# Antibody Fv design against 5-carboxymethyl-2-hydroxymuconate isomerase

The target is 5-carboxymethyl-2-hydroxymuconate isomerase from Vibrionaceae. The site spans two helical stretches and adjoining loops, where acidic and polar side chains lie among hydrophobic ones.

Target sequence: MPNLVMEYSDALEGRLNIHSVLQDMHQIMIDSELFECNSIRSRTLRTHLWLIGESEDQHNFIHVSIELLEGRNNEQKKALSESIFQLLVDQASWVGSLSVNVREMDKECFHKQCNL

Starting Fv: VH: QVQLQQSDAELVKPGASVKISCKASGYSFEFRPIHWVKQKPEQGLEWIGYIFIAFDVLKYNEKFKGKATLTADKSSSTAYMQLNSLTSEDSAVYFCKMRSNIYWGQGTTLTVSS VL: DIVMTQSQKFMSTSLGNRVSVTCKASQNIYEQIAWFQQKPGQSPKTLIYSAYIRVSGVPDRFTGSGSGTDFTLTINNVQSEDLAEYFCQQRRISHQTFGGGTKLEIK

Folding the sequences together gives this model.
């Protein structure tokens, strides 16, 4: 049910193992035990055109968004964002912009079907 | 540089307890799960469990419940595994490892001998 | 639990050859498998994860393939330093399980 989306500037391809980073983030989601394993969804979004601040050139970015249903407390959400952020720092500290955000979804507005 | 430094080899008598340490450096300790793995000679690897401090998660392989107790100390960045009621079947090399199996401690050899 | 099976415990080869180490999962793990190398007296070293993604610094002669339940680690142009034991591990669920290992020997 939680959705993790890693948006990244495509110039990172060839310099960072994108699939590797995604899987490691997925594993953090599993190891937190905040979620049923089969409910976790993780994916990337390649970005072809991006701008960062007033920089004159080639800054890259990674932005991770995690959506989860309401019911986790603030300490759990903070630990999740910090754990994902520290993974990004470990593997991609040279990337100019790294960010992670955790947001709640309204349970009454969420629907899914799972045939896994 | 990430480093996992384990305590020295142990020689202990049957029935005793032992506490193996794994000191982490170069990393934010509480935001990574630390796993423990057992390897007996000429045998594969066997997962014992993990501790994930940031989420207050302790997870054990059912086989090791009651045998192993995992703890950690944030202030010293050290994870611990205590093994109780030792028998010769507990003689093995024990590894700590961090984050997706990329980083492994050097191993701690435990010998249980009368 | 997900049982990981490496049916061959021992393989022999010659320098420069190509070898394939196989691993079978008891249920679908998609591509959530890792491969480790362990030399005598050393800790395991991760080579491949996500079935085919090499860890940074691992030579490109190591490749991984497979999906679902059947997986292969291929070592091309075997070198003397490749003499080791190779293990697979599933990363599908938090209860980690490992293959029994395959020892590679140079004849």
């Amino acid at each position: 049910m939680p959705n993790l989306v890693m948006e990244y500037s495509d110039a990172l391809e060839g310099r960072l193992n994108i699939h590797s980073v995604l899987q490691d983030m997925h594993q953090i989601m599993i190891d937190s035990e905040l979620f049923e394993c089969n409910s976790i969804r993780s994916r990337t979004l390649r970005t072809h055109l991006w701008l960062i601040g007033e920089s004159e050139d080639q800054h890259n970015f990674i932005h991770v968004s995690i959506e989860l249903l309401e019911g986790r407390n603030n300490e759990q959400k903070k630990a999740l964002s910090e754990s994902i952020f520290q993974l990004l720092v470990d593997q991609a500290s040279w990337v100019g912009s790294l960010s992670v955000n955790v947001r709640e979804m309204d349970k009454e507005c969420f629907h899914k079907q799972c045939n896994l | 540089q990430v480093q996992l430094q384990q305590s020295d080899a142990e020689l202990v008598k049957p029935g005793a307890s032992v506490k193996i340490s794994c000191k982490a450096s170069g990393y934010s300790f509480e935001f990574r799960p630390i796993h423990w793995v057992k390897q007996k000679p000429e045998q594969g690897l066997e997962w014992i469990g993990y501790i994930f401090i940031a989420f207050d998660v302790l997870k054990y392989n059912e086989k090791f419940k009651g045998k192993a107790t995992l703890t950690a100390d944030k202030s010293s960045s050290t994870a611990y595994m205590q093994l109780n009621s030792l028998t010769s079947e507990d003689s093995a090399v024990y590894f700590c490892k961090m984050r997706s199996n990329i980083y492994w401690g050097q191993g701690t050899t435990l010998t249980v001998s009368s | 639990d997900i049982v990981m099976t490496q049916s061959q415990k021992f393989m022999s080869t010659s320098l420069g050859n190509r070898v394939s180490v196989t691993c079978k999962a008891s249920q679908n793990i998609y591509e959530q498998i890792a491969w480790f190398q362990q030399k005598p007296g050393q800790s395991p070293k991760t080579l491949i994860y996500s079935a085919y993604i090499r860890v940074s610094g691992v030579p490109d002669r190591f490749t991984g393939s497979g999906s679902g339940t059947d997986f292969t680690l291929t070592i091309n142009n075997v070198q003397s330093e490749d003499l080791a034991e190779y293990f697979c591990q599933q990363r599908r669920i938090s209860h980690q399980t490992f293959g029994g290992g395959t020892k590679l020997e140079i004849k």

Every structure and binding outcome here is computed rather than measured. Numbering is sequential along each chain. Binder residues are marked VH or VL, and unmarked residues belong to the target. Each variant is built on the current lead, initially the starting Fv, and its mutations carry forward only if it becomes the lead.

(1) Leucine goes in place of VH Phe55, which lies against Ser32, Leu34, Ala79 and Leu80. Predicted binding strength seems about level with the current lead, which is retained. Leucine reaches the same four residues, suggesting that this largely hydrophobic patch does not require an aromatic ring.

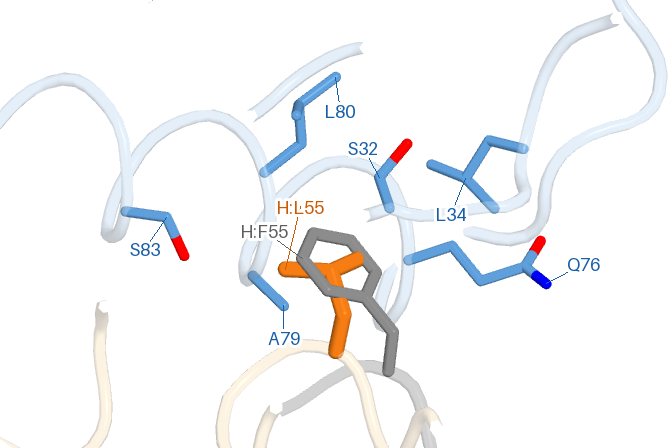
Leucine in place of VH Phe55 near Ser32, Leu34, Ala79 and Leu80, with the old side chain gray, the new one orange and target residues blue. Only one of the repeated predictions is pictured each time, with dashes for its possible hydrogen bonds; the discussion ignores those that don't recur across predictions.

(2) This variant has asparagine in place of VH Ser28, tyrosine in place of VH Pro33 and proline in place of VH Ser100. The originals touch Gln86, Asp31 and, faintly, Asp24, respectively. With these mutations, affinity is expected to be far lower. No reliable pose emerges, so contacts cannot explain the drop.

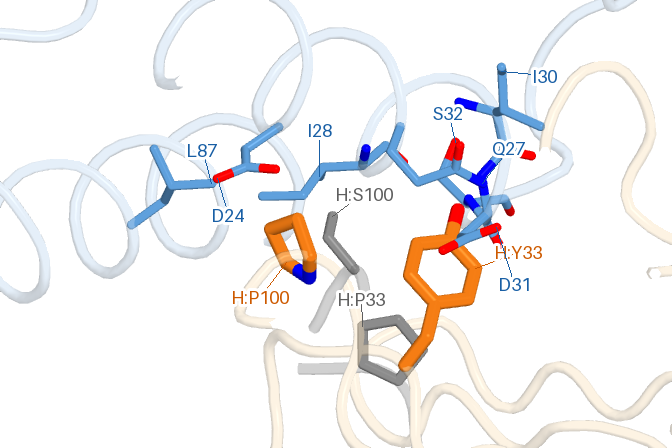
VH Pro100 and VH Tyr33 overlaid on the lead's pose near Asp24, Gln27 and Asp31.

(3) Histidine goes in place of VL Ser50, which hydrogen-bonds to Gln23. Judged against the current lead, the modelled hold is much looser. The Fv cannot be placed with confidence; possibly a ring is too bulky here.

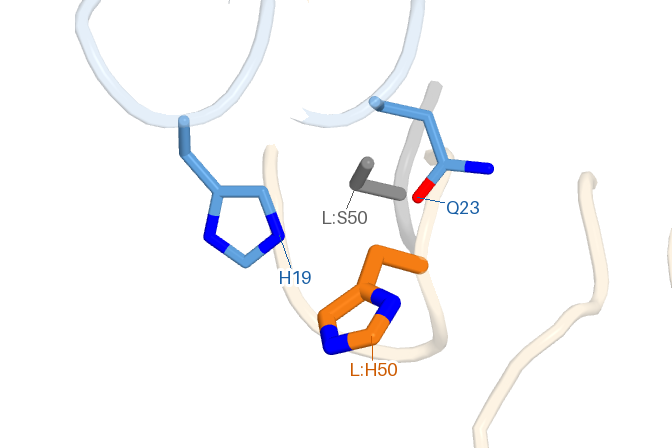
Histidine in place of VL Ser50, near His19 and Gln23.

(4) The mutations are leucine in place of VH Tyr50, tyrosine in place of VH Phe52 and tyrosine in place of VL Ser94. VH Tyr50 hydrogen-bonds to the Asp31 backbone, VH Phe52 rests on Asp31 and Ser32, and VL Ser94 grazes Ile30 and Asp31. Next to the current lead, the variant is predicted to bind much worse. Its pose is too uncertain to show why.

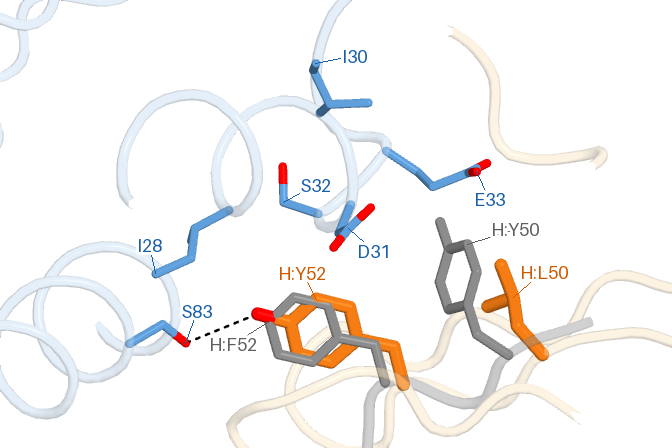
VH Tyr52 and VH Leu50, with Asp31, Ser32 and Glu33.

(5) Tyrosine goes in place of VH Phe31, threonine in place of VH Val57 and tryptophan in place of VL Tyr52. VH Phe31 contacts Glu82, Ser83 and Gln86, VH Val57 meets Glu33, and VL Tyr52 brushes His19. Computed binding is superior, and this variant becomes the current lead. VH Tyr31 lies against Ala79, Glu82 and Ser83, the VH Thr57 hydroxyl adds a hydrogen bond to the Asp31 backbone, and the larger VL Trp52 ring covers Gly14, Leu16 and Asn17. Any of the three may contribute.

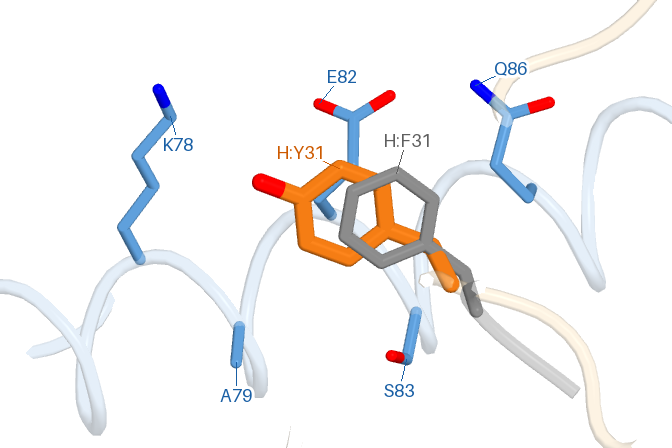
Tyrosine in place of VH Phe31, near Ala79, Glu82, Ser83 and Gln86.

(6) This variant has aspartate in place of VH Tyr31, leucine in place of VL Tyr49 and glutamine in place of VL Ser50. VH Tyr31 has the contacts just described, VL Tyr49 touches Gln91, and VL Ser50 hydrogen-bonds to Asn17 and Ser20. The variant is expected to bind far less tightly. No dependable pose results, though repulsion from Glu82 or crowding at VL 50 is plausible.

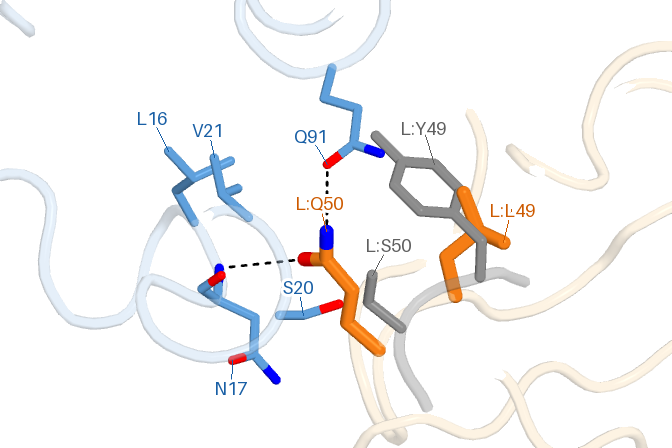
VL Gln50 and VL Leu49, with Asn17, Ser20 and Gln91.

(7) Glutamine goes in place of VH Tyr31, leucine in place of VH Arg32 and histidine in place of VH Thr57. The tyrosine contacts Ala79, Glu82 and Ser83, the arginine bonds to Gln86 and Asp90, and the threonine to the Asp31 backbone. Predicted binding strength seems lower than for the current lead. VH Gln31 hydrogen-bonds to Glu82, VH Leu32 meets Ile28, Gln86 and Leu87, and VH His57 touches Glu33. These may not repay the lost Asp90 salt bridge and Asp31 hydrogen bonds.

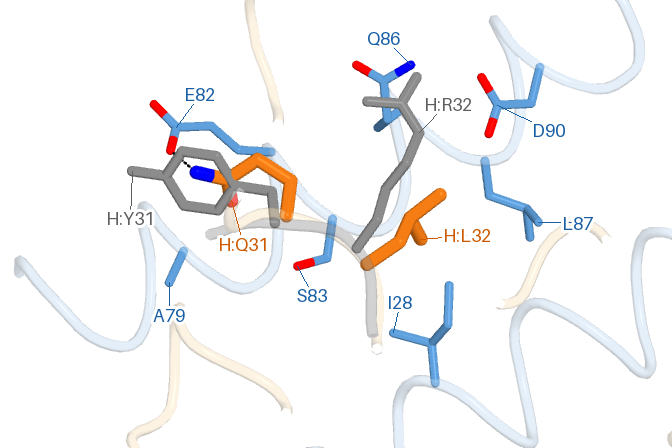
VH Gln31 and VH Leu32, with Glu82, Gln86, Leu87 and Asp90.

(8) The mutations are serine in place of VH Phe52 and phenylalanine in place of both VL Tyr30 and VL Tyr49. VH Phe52 sits against Ile28, Asp31 and Ser83, VL Tyr30 against His19 and Gln23, and VL Tyr49 against Gln91. Once these are in the sequence, predicted affinity is much lower. The pose is unresolved, so lost aromatic packing at VH 52 is only a possible cause.

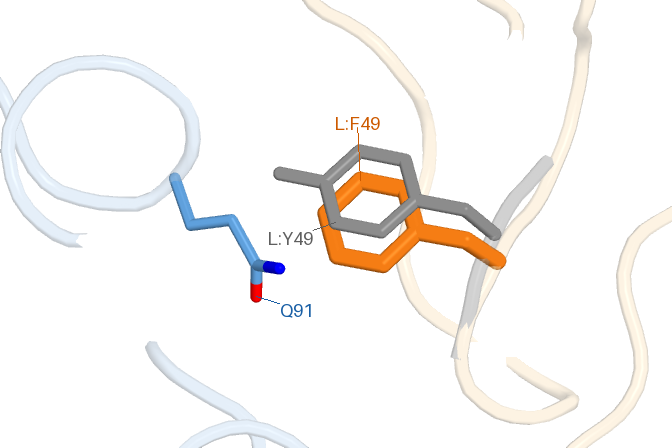
Phenylalanine in place of VL Tyr49, overlaid on the lead's pose beside Gln91.

(9) Phenylalanine goes in place of VH Tyr50, lysine in place of VH Arg99 and tyrosine in place of VL Glu31. The originals make polar contacts with Asp31, Asp24 and Asn17, respectively. Judged against the current lead, the computed hold is far looser. The replacements simply rest against Asp31, Asp90 and His19. Losing two hydrogen bonds and the Asp24 salt bridge probably matters, although VH Lys59 gains a bridge to Glu33.

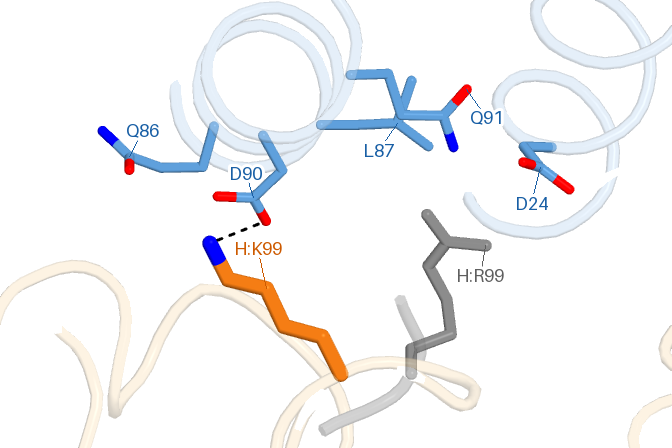
Lysine in place of VH Arg99, with Asp24, Leu87 and Asp90.

(10) This variant has leucine in place of VH Tyr50, asparagine in place of VH Ser100 and serine in place of VL Arg92. The tyrosine hydrogen-bonds to Asp31, while VH Ser100 only skims Asp90, and VL Arg92 Gln23 and Gln27. Next to the current lead, it is predicted to bind worse. The pose shifts: VH Asn100 hydrogen-bonds to Asp24, VL Ser92 grazes Ile30 and Cys37, and VH Leu50 scarcely reaches Asp31, perhaps releasing an anchor.

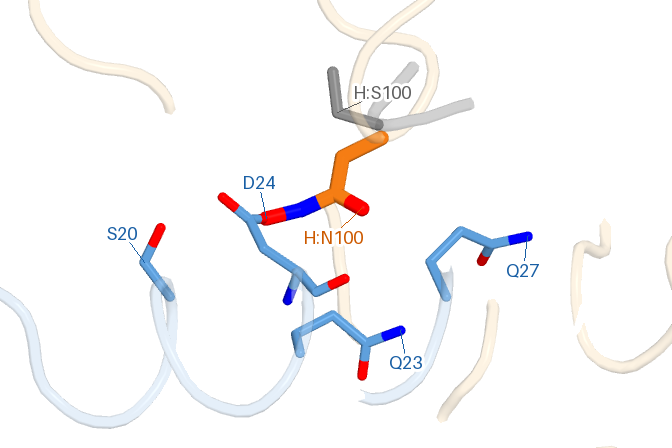
Asparagine in place of VH Ser100 near Asp24 and Gln27, with the old binder overlaid on the new pose.

(11) Arginine goes in place of VL Gln32, which hydrogen-bonds to Ser20 and Asp24 and touches Gln23. Set against the current lead, its computed binding is inferior. Arginine forms a salt bridge with Asp24 but loses Ser20, and VH Phe52 leaves Ser83. Matching the target's charge apparently does not make up for a poorer fit.

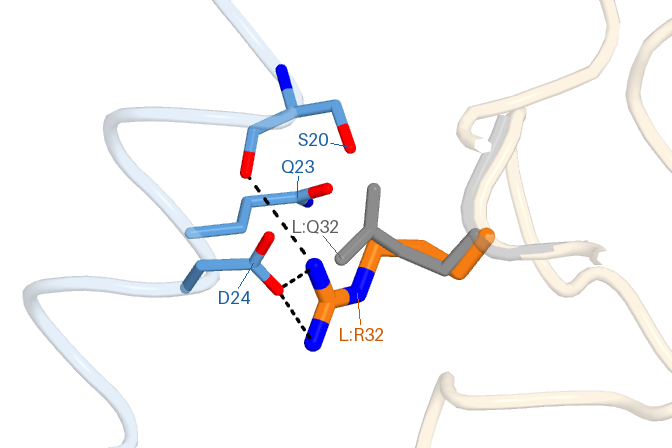
Arginine in place of VL Gln32, with Ser20, Gln23 and Asp24.

(12) Phenylalanine goes in place of both VH Arg32 and VL Tyr30, and isoleucine in place of VL Arg91. The arginines form salt bridges with Asp90 and Asp24, respectively, and the tyrosine contacts His19 and Gln23. The variant is expected to bind less tightly. VH Phe32 meets Gln86 and Leu87, VL Phe30 has no stable contact, and VL Ile91 just reaches Gln27. The lost charge pairs may be responsible, though VH Arg99 picks up Asp90.

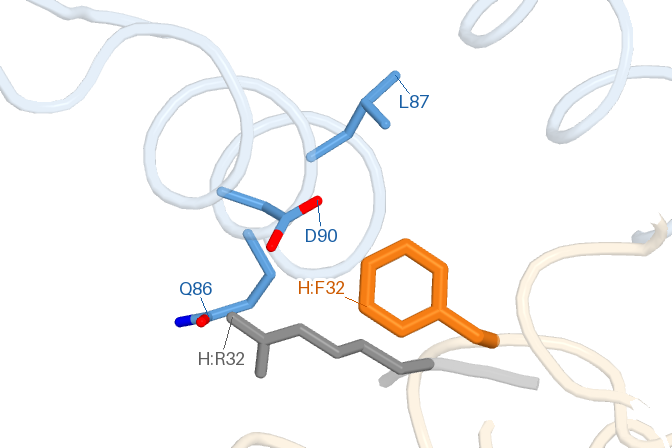
Phenylalanine in place of VH Arg32, with Gln86, Leu87 and Asp90.

(13) The mutations are lysine in place of VH Ser100, tyrosine in place of VH Ile102 and asparagine in place of VL Gln32. Both VH residues graze Asp90, while the glutamine bonds to Ser20 and Asp24. Modelled binding strength seems far lower than for the current lead. Neither VH replacement gains a firm contact, and VL Asn32 bonds to Gln23, perhaps being too short for the original partners.

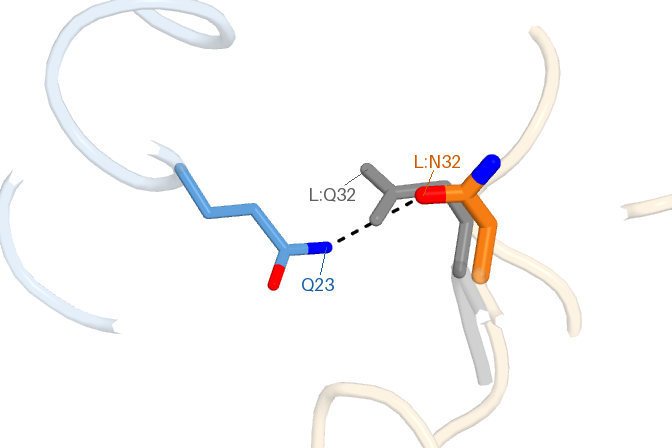
Asparagine in place of VL Gln32 beside Gln23, with the old binder overlaid on the new pose.

(14) Serine goes in place of VH Asn101, which makes no consistent target contact. With this mutation, predicted affinity is higher, and the variant becomes the current lead. Serine only brushes Asp90, so the contacts do not explain the gain.

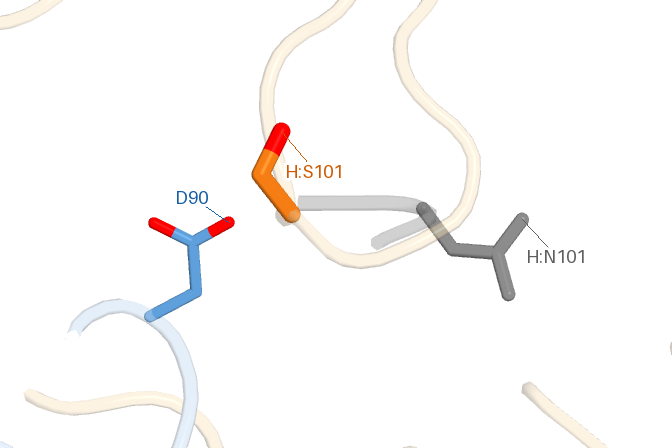
Serine in place of VH Asn101 beside Asp90, with the old binder overlaid on the new pose.

(15) On this lead, arginine goes in place of VL Gln32, which still bonds to Ser20 and Asp24. The modelled hold is much looser. Arginine keeps a Ser20 hydrogen bond and pairs with Asp24, but VH Phe52 again leaves Ser83, and VH Arg32 loses packing against Asp90. Loss of Ser20 thus cannot explain both arginine results; the longer side chain may instead disturb how VH sits.

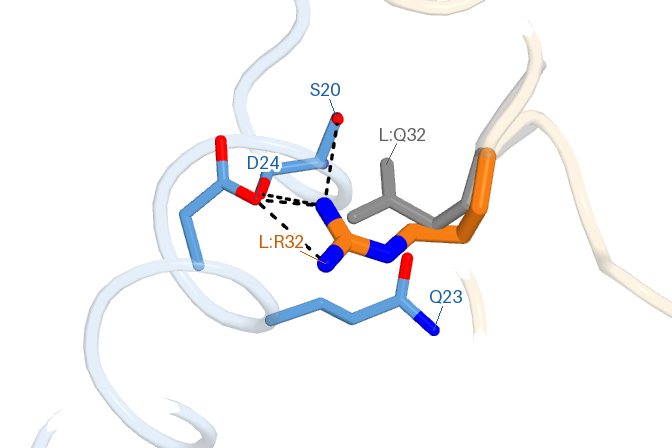
Arginine in place of VL Gln32, near Ser20, Gln23 and Asp24.

(16) Asparagine goes in place of VH Ser28, proline in place of VH Ser100 and arginine in place of VL Gln32. VH Ser28 grazes Gln86, VH Ser100 skims Leu87, Asp90 and Gln91, and VL Gln32 bonds to Ser20 and Asp24. Next to the current lead, the variant is predicted to bind far worse. VH Asn28 makes no lasting contact, VH Pro100 meets Asp24 and Leu87, and VL Arg32 pairs with Asp24. VH contacts with Ser83 and Gln86 are lost, and variant 15 suggests the arginine alone could account for the drop.

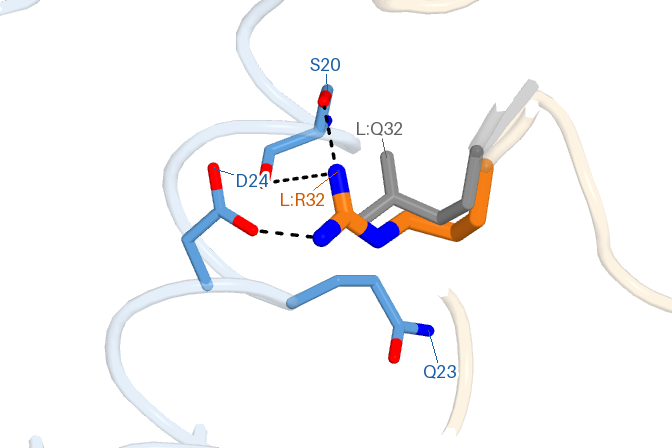
Arginine in place of VL Gln32, beside Ser20, Gln23 and Asp24.

The best design overall is variant 14, predicted to bind far better than the starting Fv, with a confidently modelled interface. It carries the mutations to VH Tyr31, VH Thr57, VH Ser101 and VL Trp52.

Final Fv: VH: QVQLQQSDAELVKPGASVKISCKASGYSFEYRPIHWVKQKPEQGLEWIGYIFIAFDTLKYNEKFKGKATLTADKSSSTAYMQLNSLTSEDSAVYFCKMRSSIYWGQGTTLTVSS VL: DIVMTQSQKFMSTSLGNRVSVTCKASQNIYEQIAWFQQKPGQSPKTLIYSAWIRVSGVPDRFTGSGSGTDFTLTINNVQSEDLAEYFCQQRRISHQTFGGGTKLEIK

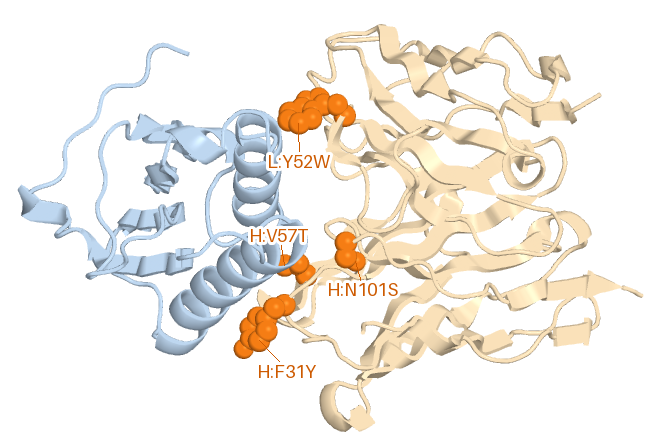
The whole final complex, with the target pale blue, the binder pale orange and side chains that differ from the start as orange spheres.

The predictions favor a binder that meets the target's aspartates with well-placed polar groups: arginine at VH 32 for Asp90, arginines at VH 99 and VL 91 for Asp24, and hydroxyls at VH 50 and VH 57 for Asp31. Glutamine at VL 32 links Ser20 and Asp24. Aromatic residues at VH 31, VH 52, VL 30, VL 49 and VL 52 supply packing, while VH 55 accepts phenylalanine or leucine. Serine is favored at VL 50 and VH 101.

The clearest things to avoid, according to the predictions, are arginine at VL 32 and histidine, or probably any bulky residue, at VL 50. Replacing the interface arginines or removing the VH Tyr50 hydroxyl also looks unfavorable, although those mutations appear only alongside others.